# Shaping a minibinder for a bacterial peroxiredoxin

The target is a peroxiredoxin from Caldimonas thermodepolymerans.

Target sequence: MSQDPRELVVLVTRGTDHELSSVAFTIACGGITAGLKVTAFLTSAAVDLVRRNAADMAHVPPLDPLRQLMTDFMARGGTIIACPPCVKASGYTQADFIDGVEVAGASVIHEKFRNGAASLSF

The binder is an 80-residue helical miniprotein.

Starting sequence: SKAERAFAIALLKAGLFSLKENLEYLKRLRKRLKEDPENAKEIEEEILFAEYMEIGEKPIIPYAKKALREMAEEAAAANN

Folding the sequences together gives this model.
């Protein structure tokens, strides 16, 4: 019998100009509050979210500002991972990112699913 | 608690949305695979990832519904 999940993987695919990016990180923070280990995996346009200053003006009321959501998420133990092919395609390097962001391939995420992680896509 | 209930409701709504979005993403990837054979390996890797995400998304709705039901039962028991 399947057990309640202990981990949550949140796929984020949209850029700073899309409200779903703020929804995704609001839910990710909620997962930490609920006691889950939460990983946000950024692909496609979402790699721009972690570029310094890119998210500074993104705010979808009544949600918290996007950068605040992201920094609170990491400060509370959340992990942000950027997809390497997407980072390469963007032309960004690790130096362009805010502190604490990991660049790692989907294979790390696959292991979490094998161990029963739940997931949400945005 | 109030926060736990709010999160469970958010999970229920997001779970329905995410299942639908992931299916549409898979459809777009499969179409791209047919149209762009030069990038087939990268597209196939994205498909595999999206398929793993589907596995993780399936339990979200049942989990959220169970949590909401248990909270309602606890509230009813407390009123007795």
């Amino acid at each position: 019998m399947s057990q309640d999940p202990r981990e949550l993987v949140v796929l984020v695919t949209r850029g700073t100009d899309h409200e779903l990016s703020s929804v995704a990180f609001t839910i990710a923070c909620g997962g930490i509050t609920a006691g889950l280990k939460v990983t946000a995996f950024l692909t496609s346009a979402a790699v721009d979210l972690v570029r310094r200053n890119a998210a500074d003006m993104a705010h979808v009321p009544p949600l918290d500002p996007l950068r605040q959501l992201m920094t609170d998420f990491m400060a509370r133990g959340g992990t942000i991972i950027a997809c390497p092919p997407c980072v390469k395609a963007s032309g960004y390097t690790q130096a362009d990112f805010i502190d604490g962001v990991e660049v790692a391939g989907a294979s790390v995420i696959h292991e979490k699913f094998r161990n029963g992680a739940a997931s949400l896509s945005f | 608690s109030k926060a736990e209930r709010a999160f469970a409701i958010a999970l229920l709504k997001a779970g329905l949305f995410s299942l639908k979005e992931n299916l549409e993403y898979l459809k777009r990837l499969r179409k791209r695979l047919k149209e762009d054979p030069e990038n087939a390996k990268e597209i196939e890797e994205e498909i595999l990832f999206a398929e793993y995400m589907e596995i993780g998304e399936k339990p979200i709705i049942p989990y959220a519904k169970k949590a909401l039901r248990e909270m309602a039962e606890e509230a009813a028991a407390a009123n007795n």

The site includes a target helix carrying Ile27 to Ala34, another carrying Ala106 to Arg114, and the terminal strand from Ala118 to Phe122, along with neighbouring strands and loops.

Nothing here has been measured: every structure and every outcome is a prediction. Each mutant is made from, and compared with, the best design so far, called the baseline.

## 1. What do F17R and P62K do?

Prediction: The modelled interaction gets much stronger, and this mutant becomes the baseline.

The starting design cannot be placed reliably on the target. Now Arg17, in the binder's first helix, lies against target Phe122 and hydrogen-bonds to the backbone of target Ser121, a double role suited to arginine's long stem and polar tip. Lys62, in the binder's second helix, makes no lasting contact, though removing a proline may steady that helix. Either mutation could be responsible.

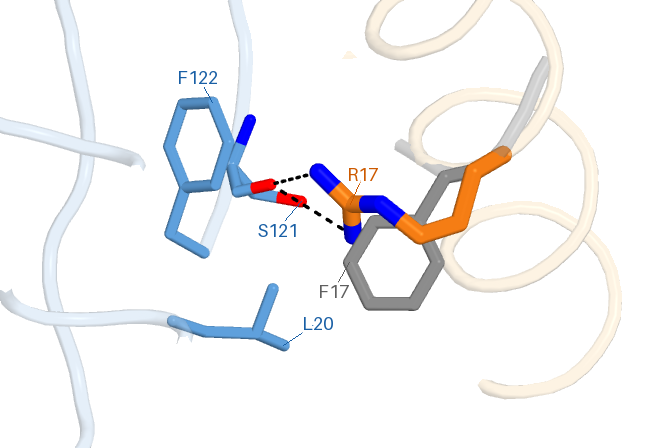
F17R beside target Leu20, Ser121 and Phe122, with the old side chain gray, the new one orange and the target's residues blue. Throughout, dashed lines are the polar contacts of just the one model drawn; some don't hold up in repeat predictions, and the text doesn't count them.

## 2. How do P59K and I60V fare?

Prediction: This mutant ranks far higher, and both mutations carry forward.

In the second helix, binder Pro59 only grazes target Pro5, whereas Lys59 rests on target Ala118 and hydrogen-bonds to the backbone of target Gly116. The smaller binder Val60 keeps isoleucine's contacts with target Ala118 and Leu120 and trades Leu8 for Ser119. Elsewhere, binder Phe49 gains target Phe113, while binder Ser18 loses its hydrogen bond to target Ser121. A closer fit along the strand and the removal of another proline may both help.

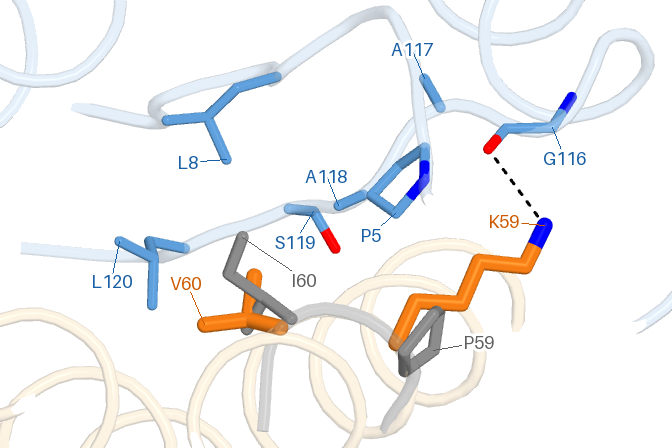
I60V and P59K with target Pro5, Leu8 and Gly116 through Leu120.

## 3. What happens with R17H and Y52E?

Prediction: Predicted binding is essentially unchanged, and the baseline stays.

Binder His17 gives up arginine's contacts with the target strand. In the second helix, binder Glu52 still touches target His110 and Phe113, but hydrogen-bonds to His110 where tyrosine bonds to target Arg114. Either the lost contacts are dispensable or the new bond compensates.

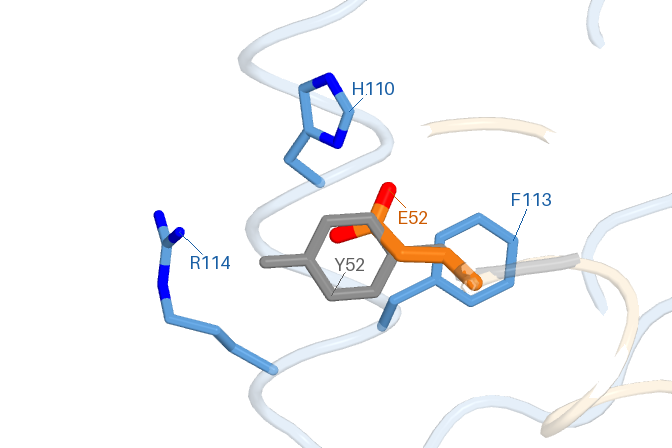
Y52E with target His110, Phe113 and Arg114.

## 4. What is the effect of F7N and G15R?

Prediction: The pair is predicted to be very damaging.

No reliable binding arrangement remains. In the baseline's first helix, Phe7 covers target Ile27, Gly30, Gly31 and Ala34, where the glycines leave room for a broad ring. Small, polar asparagine seems a poor substitute. Binder Gly15 just brushes target Leu120, so an arginine there might also cause crowding.

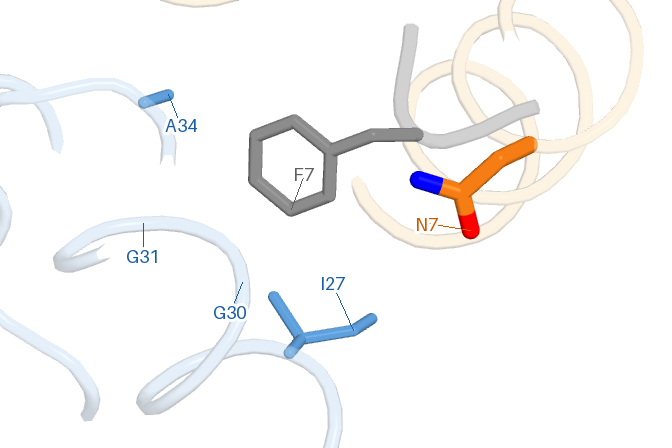
F7N laid onto the baseline's pose, near target Ile27, Gly30, Gly31 and Ala34.

## 5. Where do R17F and K59S lead?

Prediction: The mutant ranks far lower.

Its position on the target becomes uncertain. Binder Arg17 and Lys59 normally hydrogen-bond to the target backbone at Ser121 and Gly116. A phenylalanine side chain cannot make such a bond, and serine is probably too short, so the binder may lose its hold at both ends of the strand.

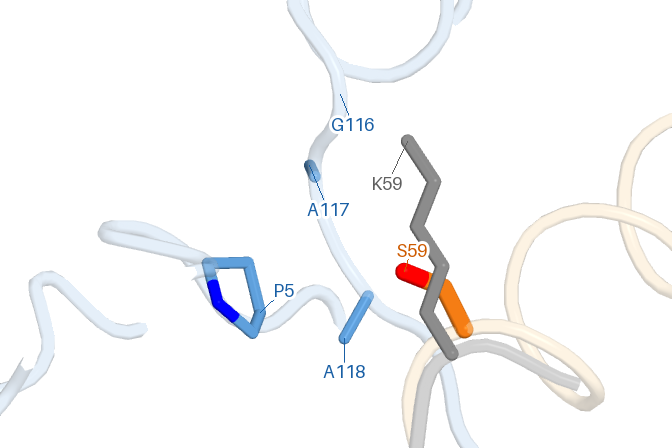
K59S with target Pro5, Gly116, Ala117 and Ala118.

## 6. What about F49R with Y52F?

Prediction: The modelled interaction gets much weaker.

No convincing complex forms. Phe49, in the binder's second helix, normally sits among target Leu11, Phe41, Ala106, Ile109, His110 and Phe113. Burying arginine's charge in this largely hydrophobic pocket is likely costly. Y52F also removes the hydroxyl available to bond with target Arg114, so the blame cannot be assigned cleanly.

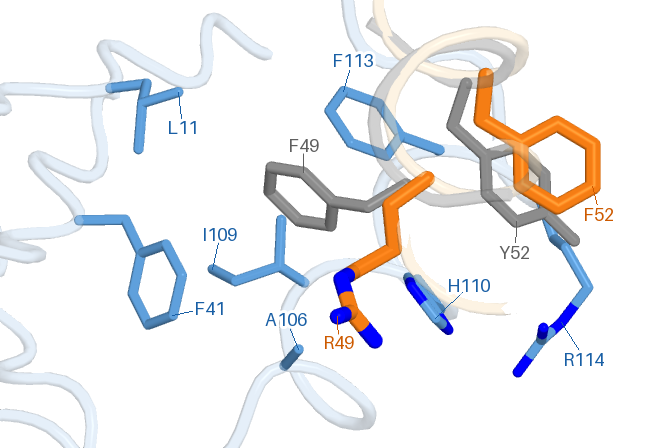
F49R and Y52F overlaid on the baseline's pose, with target Leu11, Phe41, Ile109, His110, Phe113 and Arg114.

## 7. How do R17K and Y52F compare with the baseline?

Prediction: Predicted binding is sharply reduced.

Binder Lys17 keeps the charge but none of arginine's steady contacts. Binder Phe52 still lies against target His110, Phe113 and Arg114, without the hydrogen bond. Binder Phe49 loses target Phe113, while binder Lys59 gains packing against target Gly116. Mutant 3 tolerates similar losses at positions 17 and 52, albeit with a replacement hydrogen bond, so the contacts only partly explain this drop.

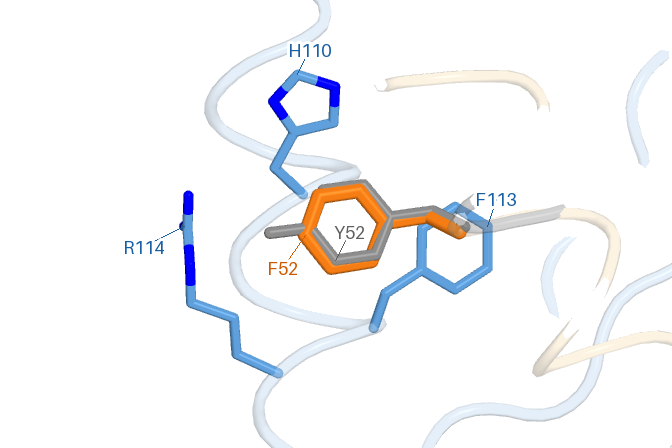
Y52F beside target His110, Phe113 and Arg114.

## 8. What comes of E57Q and K62Y?

Prediction: Both are predicted to be tolerated, with no clear gain, so neither is kept.

In the second helix, binder Gln57 retains glutamate's hydrogen bond to target Ser119, which uses the binder's backbone, and adds one to target Ser121. Binder Met53 loses contact with target Leu120, perhaps offsetting that. Binder position 62 has no stable target partner as either lysine or tyrosine.

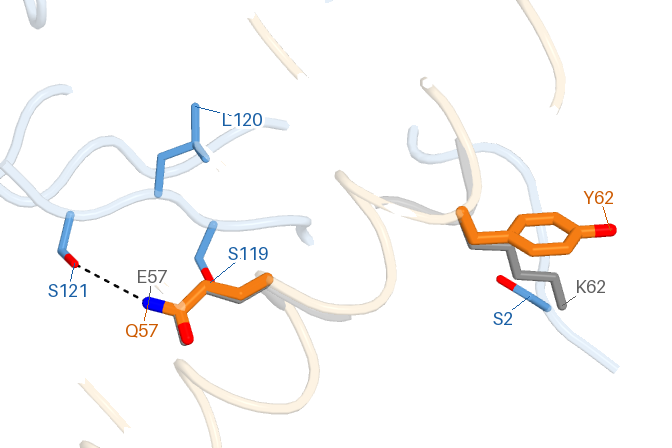
E57Q and K62Y with target Ser2, Ser119, Leu120 and Ser121.

## 9. What do F7Q and M53L change?

Prediction: This mutant ranks far below the baseline.

Binder Gln7 merely skims target Gly30, leaving most of phenylalanine's patch uncovered. In the second helix, binder Leu53 keeps target Leu11, Phe113 and the backbone hydrogen bond to Ser119, but loses methionine's packing along Ser119 to Ser121. Binder Ser18 regains its bond to target Ser121, apparently too little to replace the lost packing.

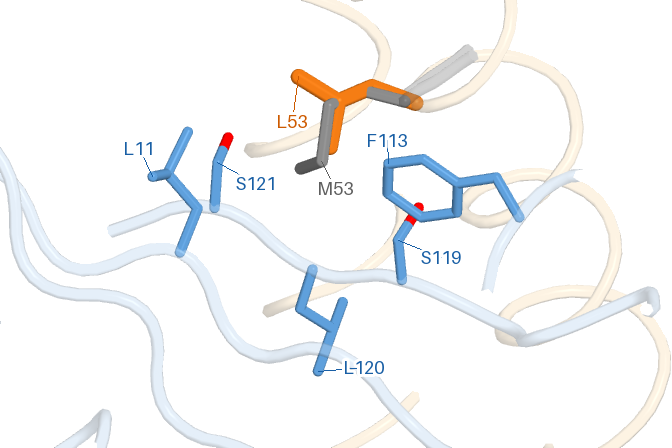
M53L with target Leu11, Phe113 and Ser119 through Ser121.

## 10. How does the design respond to L11V and Y63E?

Prediction: Predicted binding falls steeply.

The binder no longer docks in a dependable way. Its Tyr63, in the second helix, normally rests on target Asp4 and Pro5, and glutamate would replace that ring with a negative charge beside the aspartate. The binder's own Leu11 has only glancing contact with target Ile27 and Leu120, though valine might unsettle the first helix.

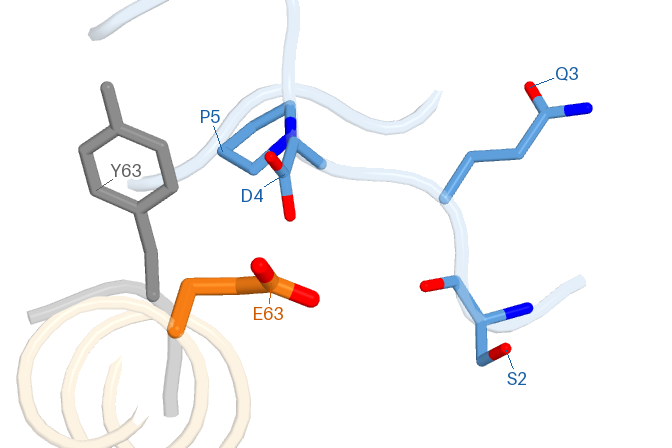
Y63E placed on the baseline's pose, beside target Ser2, Gln3, Asp4 and Pro5.

## 11. What follows from Y52T and E57F?

Prediction: The modelled interaction weakens greatly.

The complex is no longer well defined. Binder Thr52 probably cannot span target His110, Phe113 and Arg114 as tyrosine does. Binder Phe57 could in principle keep the backbone bond to target Ser119, but its bulk may obstruct the close approach that bond requires.

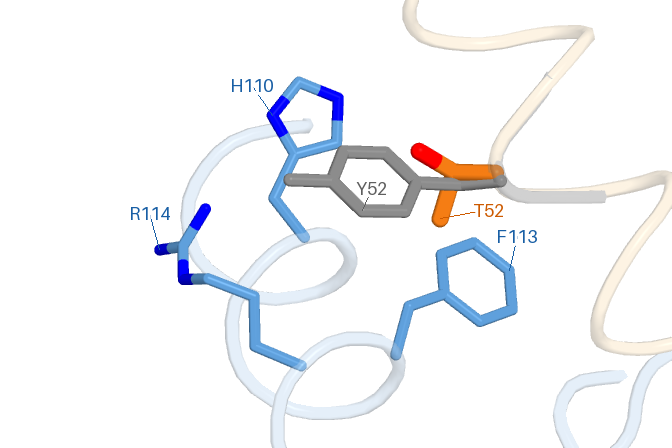
Y52T superimposed on the baseline's pose, with target His110, Phe113 and Arg114.

## 12. Where do Y52W and M53F rank?

Prediction: The mutant ranks about level with the baseline, which is retained.

Binder Trp52 touches target Phe113 and Arg114, giving up His110 and the hydrogen bond. Binder Phe53 keeps its backbone bond and trades target Leu120 and Ser121 for Val9 and Ile109, suggesting room for a ring in this hydrophobic area. Binder Ser18 and Glu57 pick up target Ser121, while binder Phe49 loses target Phe113. Gains and losses seem to cancel.

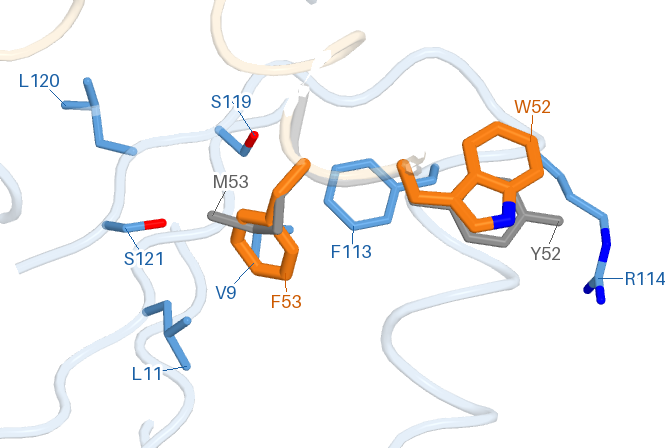
M53F and Y52W with target Val9, Leu11, Phe113, Arg114 and Ser119 through Ser121.

## 13. What happens with Y52L and Y63F?

Prediction: The modelled interaction stays much the same, and the baseline stands.

Binder Leu52 lets go of target Arg114 but still covers His110 and Phe113, so an aromatic ring appears optional here. Binder Phe63 meets target Asp4 and Pro5 just as tyrosine does, suggesting that the hydroxyl adds little.

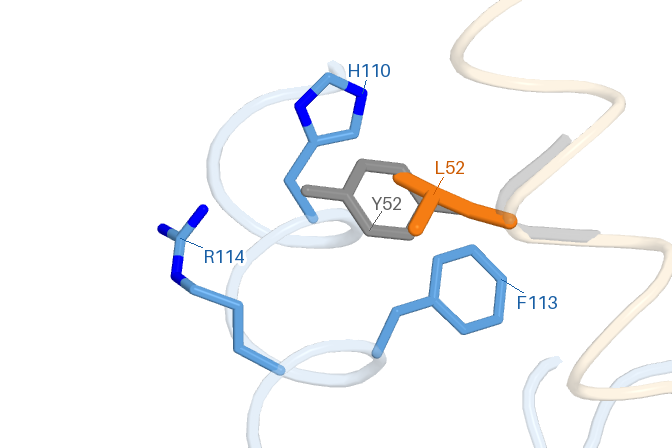
Y52L next to target His110, Phe113 and Arg114.

## 14. How do F7L and F49Y fare?

Prediction: Together they are predicted to be highly damaging.

Of phenylalanine's patch on the target helix, binder Leu7 reaches only Gly30. Binder Tyr49 retains target Leu11 and His110 but loses Phe41, Ala106, Ile109 and Phe113, perhaps because its hydroxyl fits poorly in the oily pocket. Both mutations are chemically conservative, so exact shape seems to matter at one or both positions.

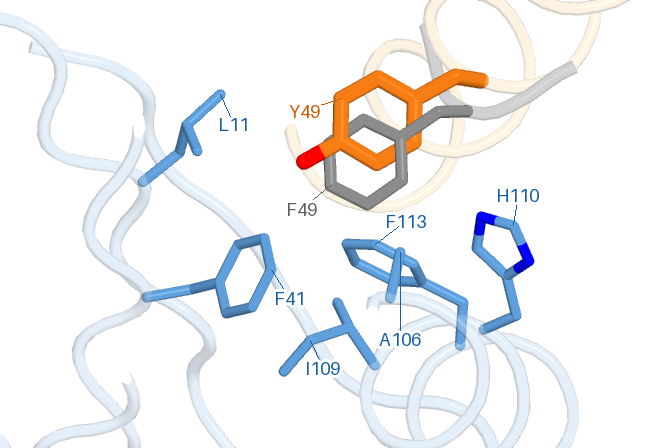
F49Y among target Leu11, Phe41, Ala106, Ile109, His110 and Phe113.

## 15. What is the effect of M53W and E57D?

Prediction: Predicted binding is greatly reduced.

No trustworthy placement emerges. In the baseline, both binder positions hydrogen-bond through their backbones to target Ser119. Tryptophan may be too large for a space that accepts methionine or phenylalanine, and aspartate favors helices less than glutamate does. Either could disturb the fit against the strand.

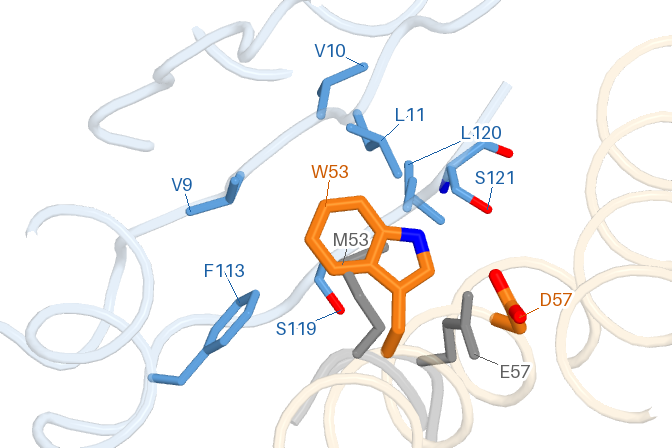
M53W and E57D with target Val9 through Leu11, Phe113 and Ser119 through Ser121.

## 16. What about Y52R with E57Q?

Prediction: Predicted binding is improved, and this mutant becomes the baseline.

Binder Arg52 lies along target His110 and Phe113 and hydrogen-bonds to His110 in place of Arg114, whose like charge remains close by. Binder Gln57 keeps the backbone bond to target Ser119. Binder Arg17 gains target Leu20, while binder Met53 loses target Leu120.

E57Q brings no clear gain in mutant 8, which hints at a role for Arg52, but neither mutation is tested alone. Glu52 also bonds to His110 in mutant 3, so that bond does not fully explain the improvement.

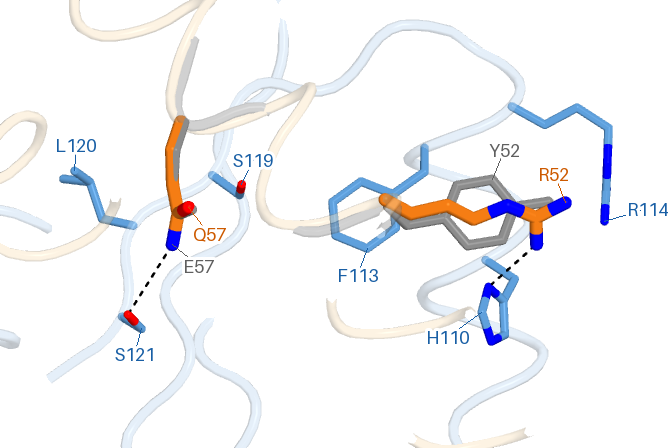
Y52R and E57Q with target His110, Phe113, Arg114 and Ser119 through Ser121.

## 17. What do F49Q and V60H do?

Prediction: The mutant ranks much lower than the new baseline.

It finds no definite seat on the target. Binder Gln49 would put a polar amide into the pocket around target Phe41 and Ile109. Binder His60 would put a larger, more polar group where valine fits against target Ala118 to Leu120. Both plausibly spoil hydrophobic packing.

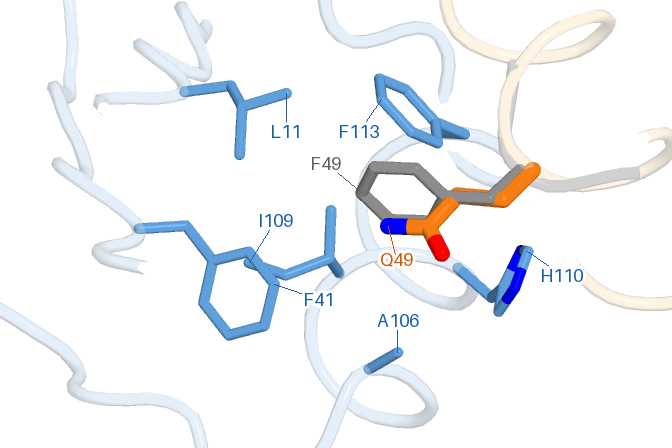
F49Q laid onto the baseline's pose, among target Leu11, Phe41, Ala106, Ile109, His110 and Phe113.

## 18. Where do R17P and V60P lead?

Prediction: The modelled interaction becomes far weaker.

The binding geometry is left unresolved. Proline lacks the backbone hydrogen that a helix relies on, and here one enters each binder helix where it meets the target strand. Distortion is likely, on top of losing binder Arg17's reach to target Leu20, Ser121 and Phe122.

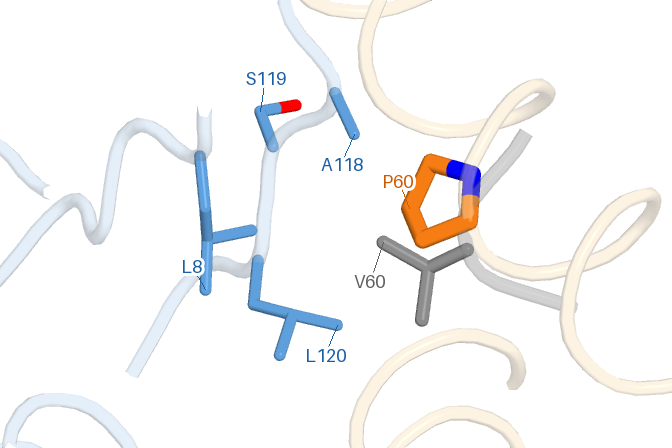
V60P with target Leu8, Ala118, Ser119 and Leu120.

## 19. What comes of F7P and K66Q?

Prediction: The pair is predicted to be severely damaging.

The mutant cannot be positioned with any certainty. Binder Pro7 removes the ring covering target Gly30 and Gly31. In the second helix, neutral Gln66 cannot form the salt bridge that binder Lys66 makes with target Asp4. Either loss could contribute.

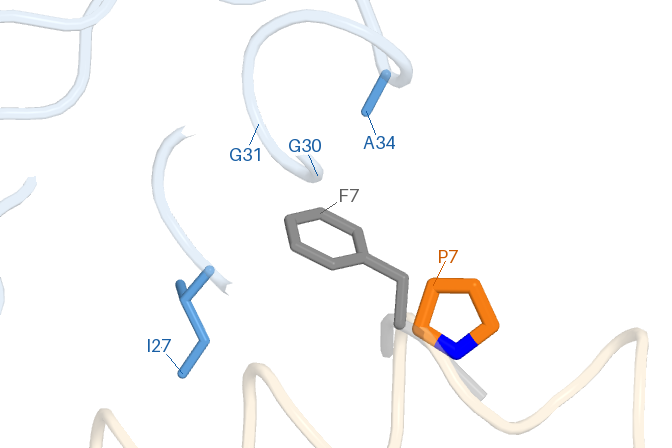
F7P overlaid on the baseline's pose, near target Ile27, Gly30, Gly31 and Ala34.

## What this target wants from a binder

The best design is mutant 16, which carries F17R, Y52R, E57Q, P59K, I60V and P62K. It ranks far above the start and has a confidently predicted interface.

Final sequence: SKAERAFAIALLKAGLRSLKENLEYLKRLRKRLKEDPENAKEIEEEILFAERMEIGQKKVIKYAKKALREMAEEAAAANN

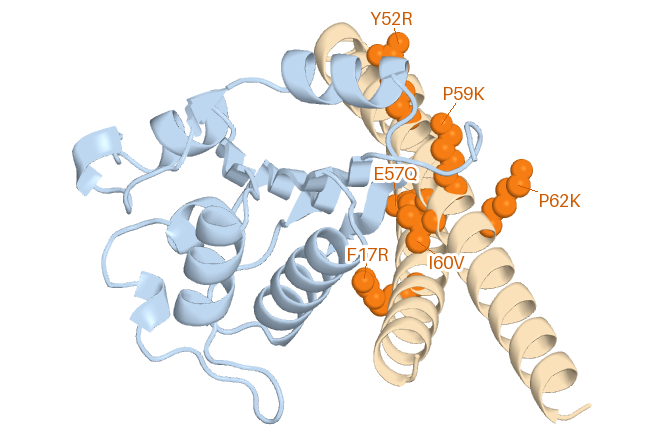
The final complex, with the target pale blue, the binder pale orange and the side chains that differ from the start as orange spheres.

Because the mutations come in pairs, lessons about single positions are inferences. The predictions favor phenylalanine at binder position 7, over the glycine-bearing target helix, and at 49, in the pocket around target Phe41 and Ile109. Every mutant that alters either ranks far lower. Binder position 53 suits methionine or phenylalanine, and 60 suits a compact hydrophobic residue such as valine.

Along the target's terminal strand and the loop before it, the predictions favor close packing and hydrogen bonds. Binder Arg17, Ser18 and Lys59 bond to the target backbone, while the backbones of binder Met53, Gly56 and Gln57 engage target Ser119. Small binder Ala14 fits against target Leu120 and Phe122.

Binder position 52 is more permissive. Several side chains can cover target His110 or Phe113, and arginine paired with Gln57 ranks highest. Near target Asp4 and Pro5, the favored designs keep an aromatic ring at binder position 63 and a lysine at 66.

The predictions argue against polar replacements for the hydrophobic anchors, a negative charge facing target Asp4, oversized side chains against the strand, and prolines in the contacting helices.